# Mutating an antibody Fv against a HicB-like antitoxin

The target is a HicB-like antitoxin of toxin-antitoxin system domain-containing protein from Macrococcus.

Target sequence: MERLHTNILYTADVHKENGRYWANFVEIPEAFSEADTKEALYENLIEALDVHILSLIDLGEDYPKPLNNAEDEVKGDFYMTIPMSLDRIIHSKSPKYDRRNVTIPHYLNKLAKERNIEVSKVLREALEKELLHN

Starting Fv, numbered sequentially along each chain: VH: EVQLQQSGPELVKPGASVKISCKASGYTFIFYFMNWVKQSHGKSLEWIGDINPLQGYTSYNQKFKARATLTVDKSSSTAYMELRSLTSEDSAVYYCVKILTVGHFFSGMDVWGTGTTVTVSS VL: DIVMTQSPASLAVSLGQRATISCRASKSVELHGYNLLHWYQQKPGQPPKLLIYLASNLESGVPVRFSGSGSGTDFTLNIHPVEEEDVATYYCQHKSRFSATFGSGTKLEIK

A model of the two together, with the target as the first chain:
Amino acid sequence: MERLHTNILYTADVHKENGRYWANFVEIPEAFSEADTKEALYENLIEALDVHILSLIDLGEDYPKPLNNAEDEVKGDFYMTIPMSLDRIIHSKSPKYDRRNVTIPHYLNKLAKERNIEVSKVLREALEKELLHN
Amino acid sequence: EVQLQQSGPELVKPGASVKISCKASGYTFIFYFMNWVKQSHGKSLEWIGDINPLQGYTSYNQKFKARATLTVDKSSSTAYMELRSLTSEDSAVYYCVKILTVGHFFSGMDVWGTGTTVTVSS
Amino acid sequence: DIVMTQSPASLAVSLGQRATISCRASKSVELHGYNLLHWYQQKPGQPPKLLIYLASNLESGVPVRFSGSGSGTDFTLNIHPVEEEDVATYYCQHKSRFSATFGSGTKLEIK
Repeated sequence: MERLHTNILYTADVHKENGRYWANFVEIPEAFSEADTKEALYENLIEALDVHILSLIDLGEDYPKPLNNAEDEVKGDFYMTIPMSLDRIIHSKSPKYDRRNVTIPHYLNKLAKERNIEVSKVLREALEKELLHN
Repeated sequence: EVQLQQSGPELVKPGASVKISCKASGYTFIFYFMNWVKQSHGKSLEWIGDINPLQGYTSYNQKFKARATLTVDKSSSTAYMELRSLTSEDSAVYYCVKILTVGHFFSGMDVWGTGTTVTVSS
Repeated sequence: DIVMTQSPASLAVSLGQRATISCRASKSVELHGYNLLHWYQQKPGQPPKLLIYLASNLESGVPVRFSGSGSGTDFTLNIHPVEEEDVATYYCQHKSRFSATFGSGTKLEIK
């Protein structure tokens, strides 16, 4: 049983040079960022992580999971713990829409019209609930 | 079969600009820093700068910072270097160069492009 | 602004013997346990080729007769035994996040 809004925590290996910061993730070395401040670095690392994970999801590939004690693997000046949420990633992007023909019982279609239900929205939300708790 | 294929030779006048392309293949372009290196006739190697293809962050050698612009096109896996206000001292071979280690900028430069000869003549 | 000083500028070595090339940095190139120094080989008409990264790590496909050593400011590339195909110019390089500097090169010849 997965929680829809659970943050998955990754570890960024952070280095300081000439008053500026750069980092990549212990678990996902391909995700890298930099900034002039720690606060900006935090936000930039979230974006880099989100882009990398979304890219893997779009390709249908698995993404690396957090390592236990990943902080023990850092070689830089310090580490940052950076949250990843599939819920945030899916909702933060303008989704591409596909058309799919579906069949629903007549009585549900009639009730949905009477109550002004947006069927596409209900379908999207139901699918997100099923897929994001994995 | 990692390859970096650069655009062909350039013959330009002093004061003009040049934009060199570097098309990457055989690896995931957005996960590796791209560097640019100048080699003056004979021997000197000079680092121009690098670019993080994922987020577009750049760093430049101060010697070139006012005149160089590094960009990428992620959809075509192509890096570009523009050099402006050319002088005869800019006549050289220019290389794009991939960094060996994913997500790092300081590991070795493992794959060098085919090179682009720029000749600045009056 | 680290200056990389290579010596010698040229070197002639008999086949089968040892070639030793020195690279000295104006200040330490160590960052968090890594020595940020690399060695490249360049044959005439070709781009440089990575030989050694992070002072002592041999790049994939490079013969074991190449080795790197040193730390801090003083680094050495060794070639033993020297073969005909090793005729080239060799460069050391320091790279940090915001700068990179190459040595002036050492030309290796067979005598």

All structures and binding outcomes here are computer predictions rather than measurements, with designs judged by a model's score for the interface.

## Trial 1: heavy-chain p.Tyr57Pro

This CDR-H2 mutation is predicted to strengthen binding. Tyr57 lies against target Glu34 and Asn44 and hydrogen-bonds to the latter. Proline keeps only the Glu34 contact, but heavy-chain Asn52 gains a hydrogen bond to that glutamate. The smaller, more rigid residue may settle the loop so that Asn52 can reach it. This variant becomes the reference, the design on which further mutations are made.

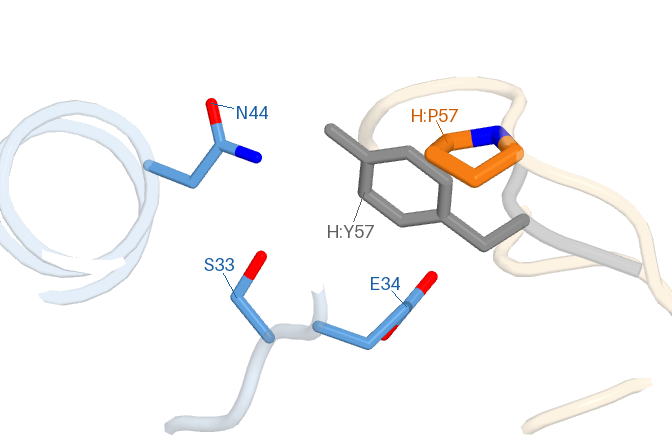
Heavy-chain p.Tyr57Pro beside target Ser33, Glu34 and Asn44, with the old side chain gray, the new one orange and target residues blue. Throughout, dashed lines are the polar contacts of just the one model drawn; a bond that most other predictions lack is treated as absent in the text.

## Trial 2: heavy-chain p.Phe33Trp + p.Gln55Leu

The pair ranks far lower than the reference, and the model cannot place it reliably. In the reference, heavy-chain Phe33 in CDR-H1 rests on target Phe32 and Glu34, while Gln55 in CDR-H2 hydrogen-bonds to target Ser33, Glu47 and the Asn44 backbone. Leucine's side chain cannot make those bonds, and tryptophan may be too bulky. Either could be responsible, and neither is kept.

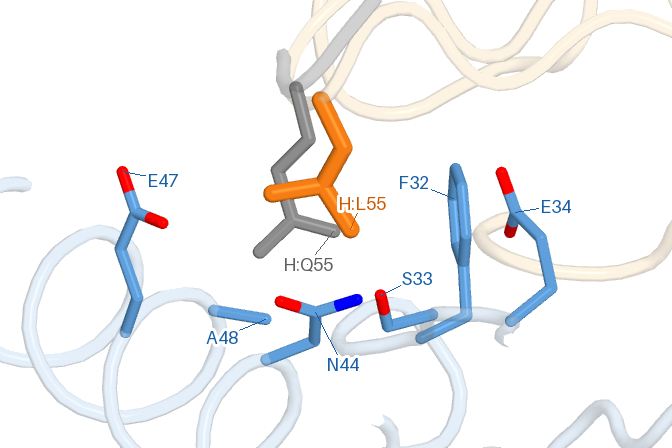
Heavy-chain p.Gln55Leu overlaid on the reference pose, near target Ser33, Asn44 and Glu47.

## Trial 3: light-chain p.His32Lys + p.Tyr34Gln

These CDR-L1 mutations are expected to hurt. His32 nestles against target His15, Lys75, Gly76 and Asp77, hydrogen-bonding to Asp77, and Tyr34 leans on Lys75. Lysine makes only a salt bridge to Asp77, and glutamine finds no lasting partner. Elsewhere, heavy-chain Phe31 gains target Ser55, while light-chain Phe98 loses target Glu34. An exposed charge pair seems a poor exchange for the packing of two rings, so the reference stands.

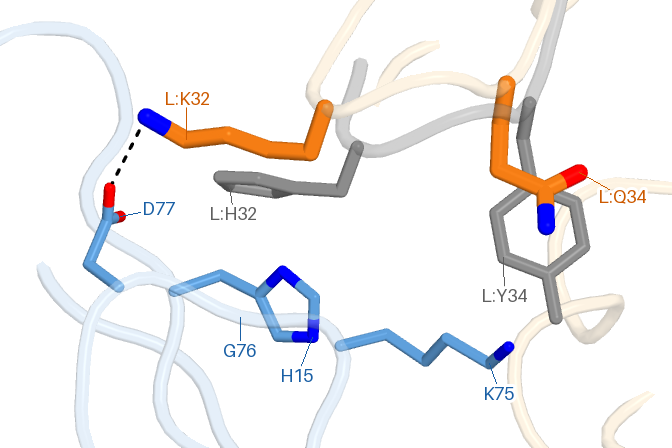
Light-chain p.His32Lys + p.Tyr34Gln with target His15, Lys75, Gly76 and Asp77.

## Trial 4: heavy-chain p.Gly103Leu

This CDR-H3 variant is far inferior by the score and is dropped. Gly103 only grazes target Asn24 and Pro29, and with leucine there the model finds no dependable binding arrangement. Light contact need not mean spare room: glycine may allow a close approach, or a backbone turn, that leucine cannot.

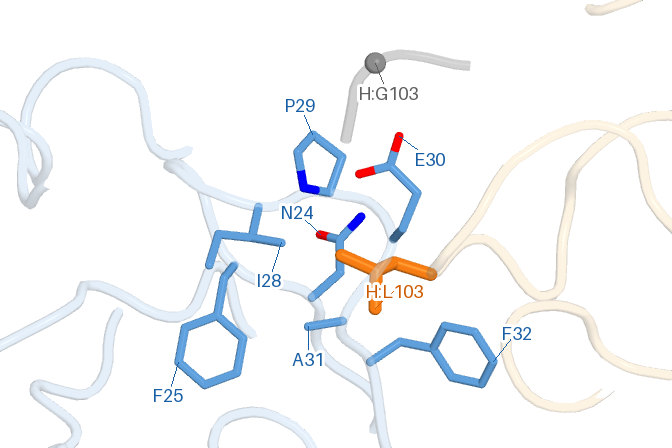
Heavy-chain p.Gly103Leu overlaid on the reference pose, near target Asn24, Pro29 and Phe32.

## Trial 5: heavy-chain p.Ser59Trp + light-chain p.Arg97Ser

Together these mutations are predicted to weaken binding greatly, leaving the docking uncertain. Heavy-chain Ser59 in CDR-H2 normally hydrogen-bonds to target Arg20. Light-chain Arg97 in CDR-L3 lies on target Trp22, forms a salt bridge with Glu34 and bonds to Glu17 through its backbone. Tryptophan may crowd Arg20, while serine lacks arginine's reach and charge. The two effects cannot be separated, and both mutations are discarded.

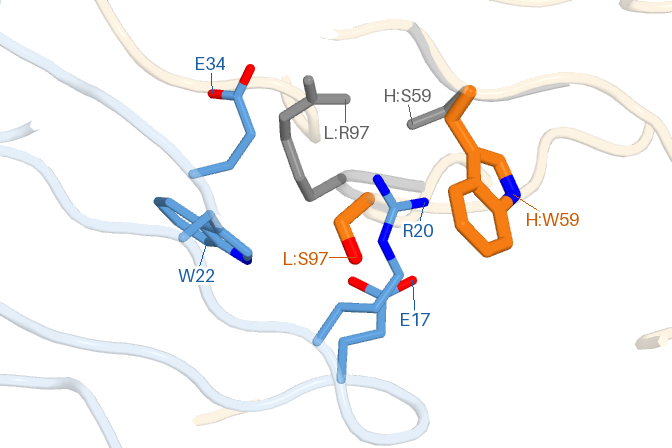
Heavy-chain p.Ser59Trp + light-chain p.Arg97Ser overlaid on the reference pose, with target Glu17, Arg20, Trp22 and Glu34.

## Trial 6: heavy-chain p.Tyr32Ile + p.Gln55Asn

The result is expected to be a much weaker binder and is set aside. Heavy-chain Tyr32 in CDR-H1 brushes target Glu30 and Phe32, whereas isoleucine holds no consistent contact. Asn55, one carbon shorter than glutamine, loses the hydrogen bonds to target Ser33, Glu47 and Asn44 and merely skims Ala48.

The binder also shifts. Heavy-chain Phe31 picks up target Glu30, Leu56 and Leu59, while heavy-chain Asn52 and Pro57 lose Glu34 and Leu54 loses Ala48. Glutamine's length may matter as much as its amide, though the isoleucine could also contribute.

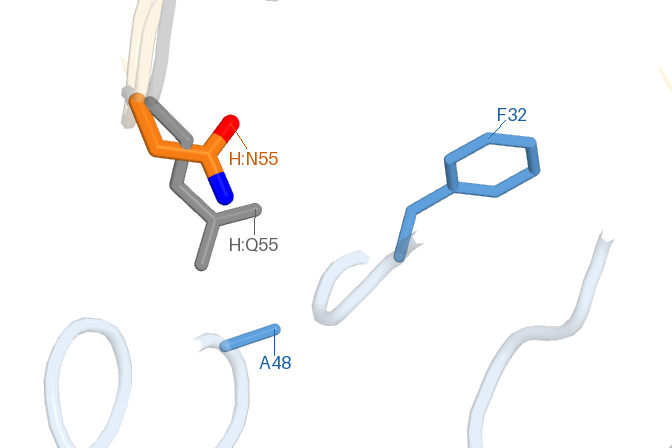
Heavy-chain p.Gln55Asn near target Phe32 and Ala48, with the reference binder overlaid on the variant's pose.

## Trial 7: heavy-chain p.Tyr32Arg

This mutation ranks far lower and is not kept. Tyrosine's faint contacts with target Glu30 and Phe32 do not explain why the arginine variant has no trustworthy placement. The nearby glutamate is evidently not enough to favor a positive charge, and the position may instead influence the shape of CDR-H1.

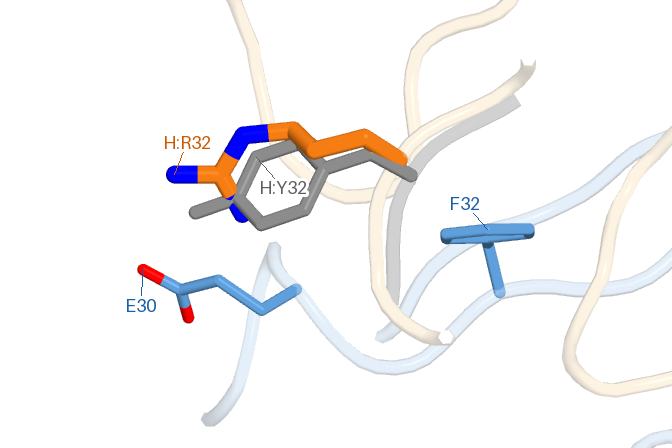
Heavy-chain p.Tyr32Arg overlaid on the reference pose, beside target Glu30 and Phe32.

## Trial 8: heavy-chain p.Phe33Tyr + light-chain p.Phe98Ile

By the score, this combination is far inferior, and its position on the target is unresolved. Heavy-chain Phe33, which rests on target Phe32 and Glu34, acquires a hydroxyl. Light-chain Phe98 in CDR-L3 gives up a ring that spans target Glu17, Arg20, Trp22 and Glu34. Branched isoleucine may cover that surface poorly, but this trial alone cannot assign the loss. The reference is unchanged.

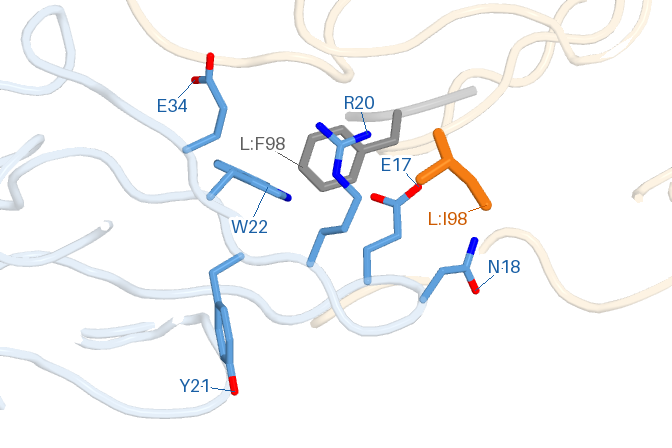
Light-chain p.Phe98Ile overlaid on the reference pose, among target Glu17, Arg20, Trp22 and Glu34.

## Trial 9: heavy-chain p.Tyr32Asn + p.Phe33Tyr

This CDR-H1 pair is predicted to strengthen binding greatly and becomes the reference. Tyr33 preserves the ring's packing on target Phe32 and Glu34 and adds a hydrogen bond to Glu34. Asn32 only brushes target Phe32, and heavy-chain Phe31 gains contacts with Val51 and Ser55 on a target helix.

The hydroxyl suits the carboxylate, and asparagine may let the loop reseat, but neither mutation is tested alone. Since Tyr33 also appears in trial 8, that loss probably reflects light-chain Ile98, or else Tyr33 needs Asn32 beside it.

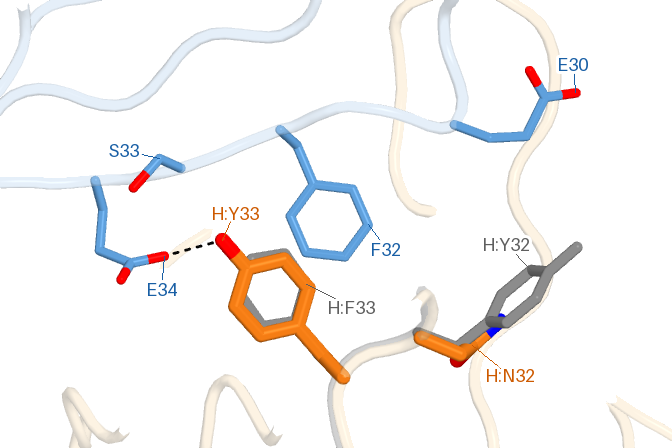
Heavy-chain p.Tyr32Asn + p.Phe33Tyr with target Glu30, Phe32, Ser33 and Glu34.

## Trial 10: heavy-chain p.Phe105Ile + light-chain p.Leu31Asn

The variant ranks about level with the reference and is not adopted. Heavy-chain Phe105 in CDR-H3 lies against target Trp22, while isoleucine just reaches Asn24. Heavy-chain His104 gains a backbone hydrogen bond to Asn24, which may offset the lost packing. At light-chain position 31 in CDR-L1, neither leucine nor asparagine engages the target consistently.

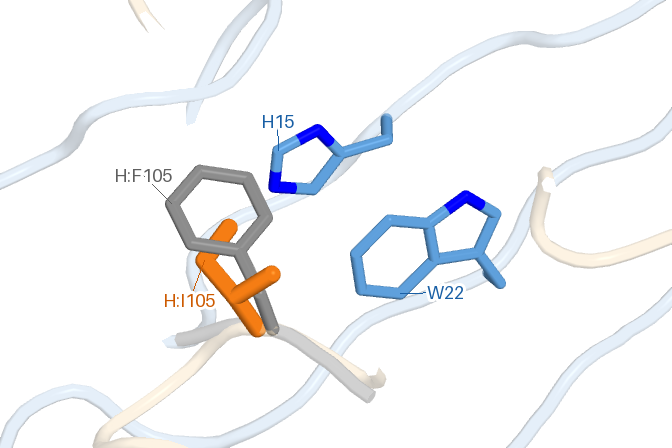
Heavy-chain p.Phe105Ile near target His15 and Trp22.

## Trial 11: heavy-chain p.Tyr33Trp + p.Asn52Phe

These mutations are expected to hurt severely, and the reference stays. Heavy-chain Tyr33 and Asn52 each hydrogen-bond to target Glu34, whereas both replacements contact only target Phe32. Heavy-chain Phe31 trades target Val51 for Glu30, Leu54 loses Ala48, and Gln55 loses its bond to Glu47. The larger rings apparently deprive Glu34 of two polar partners and displace the neighboring contacts.

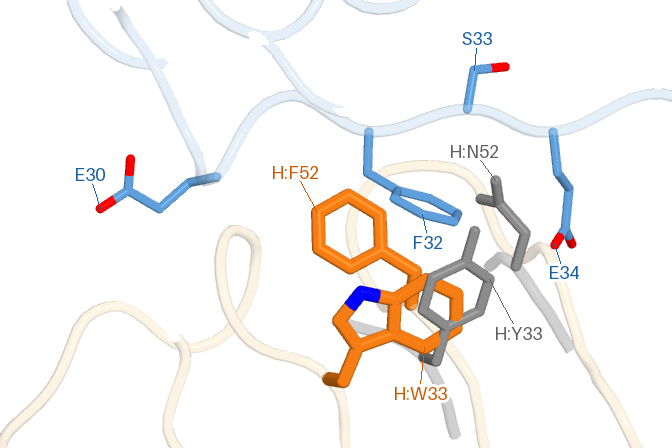
Heavy-chain p.Tyr33Trp + p.Asn52Phe with target Glu30, Phe32, Ser33 and Glu34.

## Trial 12: light-chain p.Leu31Phe

This CDR-L1 variant is expected to be a stronger binder and takes over as the reference. Phenylalanine settles against target His15, where leucine has no persistent contact. A longer, flat side chain probably reaches a ring that both leucine and the asparagine of trial 10 miss.

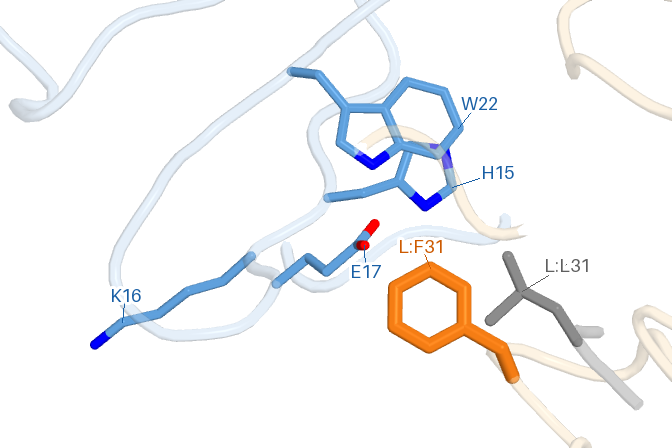
Light-chain p.Leu31Phe with target His15, Lys16, Glu17 and Trp22.

## Trial 13: light-chain p.Ser96Ala

This CDR-L3 mutation ranks lower, so serine is retained. Ser96 hydrogen-bonds to target Glu17, which alanine only grazes, and light-chain His32 also loses a hydrogen bond to target His15. Because the two side chains differ only by a hydroxyl, that group likely helps hold the light chain against this strand.

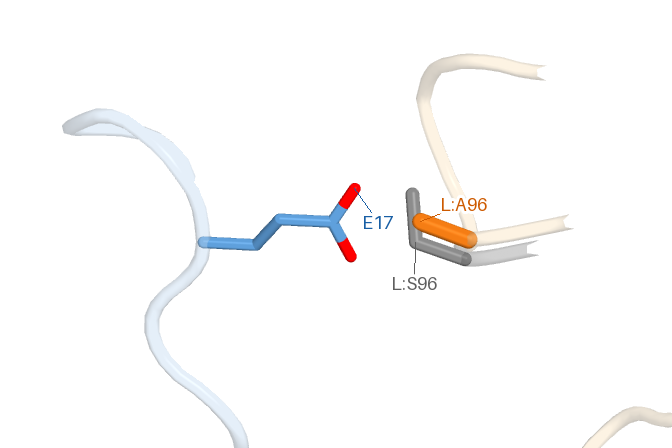
Light-chain p.Ser96Ala beside target Glu17.

## Trial 14: heavy-chain p.Phe106His

This CDR-H3 mutation is predicted to weaken binding sharply and is not carried forward. Phe106 sits against target Trp22, Asn24 and Phe32, but histidine meets Val51 instead, in a shifted pose. Heavy-chain Pro57 loses target Glu34, light-chain His32 loses its bond to His15, and light-chain Phe98 loses Tyr21. A smaller, polar ring seems unable to anchor this largely aromatic patch.

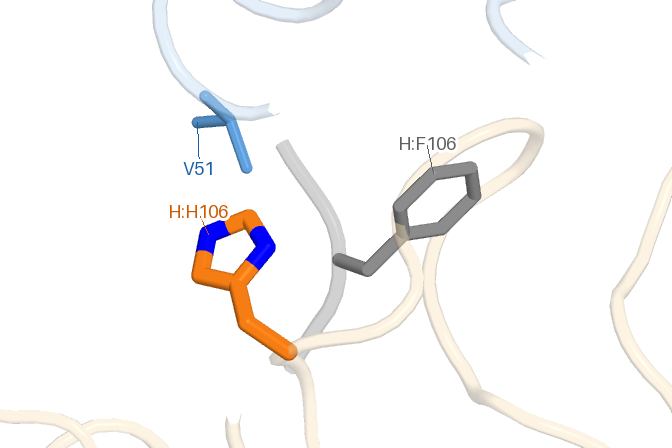
Heavy-chain p.Phe106His near target Val51, with the reference binder overlaid on the variant's pose.

## The resulting design

The best design is the reference from trial 12, carrying heavy-chain p.Tyr32Asn + p.Phe33Tyr + p.Tyr57Pro and light-chain p.Leu31Phe. It ranks far higher than the starting Fv, and its interface is modelled with confidence.

Final sequence: VH: EVQLQQSGPELVKPGASVKISCKASGYTFIFNYMNWVKQSHGKSLEWIGDINPLQGPTSYNQKFKARATLTVDKSSSTAYMELRSLTSEDSAVYYCVKILTVGHFFSGMDVWGTGTTVTVSS VL: DIVMTQSPASLAVSLGQRATISCRASKSVEFHGYNLLHWYQQKPGQPPKLLIYLASNLESGVPVRFSGSGSGTDFTLNIHPVEEEDVATYYCQHKSRFSATFGSGTKLEIK

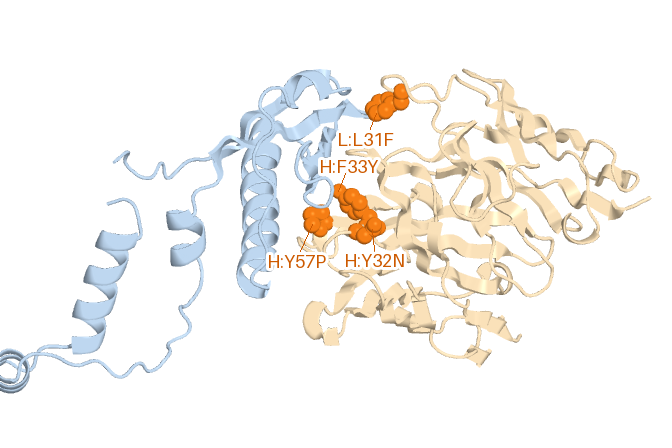
The whole final complex, with the target pale blue, the binder pale orange and side chains that differ from the start as orange spheres.

## What this target wants from a binder

The predictions favor aromatic cover for the target's strands: heavy-chain Phe106 on Trp22 and Phe32, light-chain Phe31 on His15, and probably light-chain Phe98 across Glu17, Arg20 and Trp22. Light-chain His32 and Tyr34 are preferred as a pair at the target's Lys75 loop. Heavy-chain Phe31 and Leu54 supply nonpolar contact with the target helix, while heavy-chain position 105 appears more tolerant.

They also favor well-placed hydrogen-bond donors for the target's glutamates: heavy-chain Tyr33 and Asn52 for Glu34, heavy-chain Gln55 for Glu47, and light-chain Ser96 for Glu17. Heavy-chain Pro57, and Asn32 alongside Tyr33, may act by positioning their neighbors.

The clearest things to avoid, each tested alone, are heavy-chain Arg32, Leu103 and His106, and light-chain Ala96. On the less certain evidence of paired mutations, the predictions also disfavor larger rings at heavy-chain positions 33, 52 and 59, and replacing heavy-chain Gln55 or light-chain Arg97 with shorter side chains.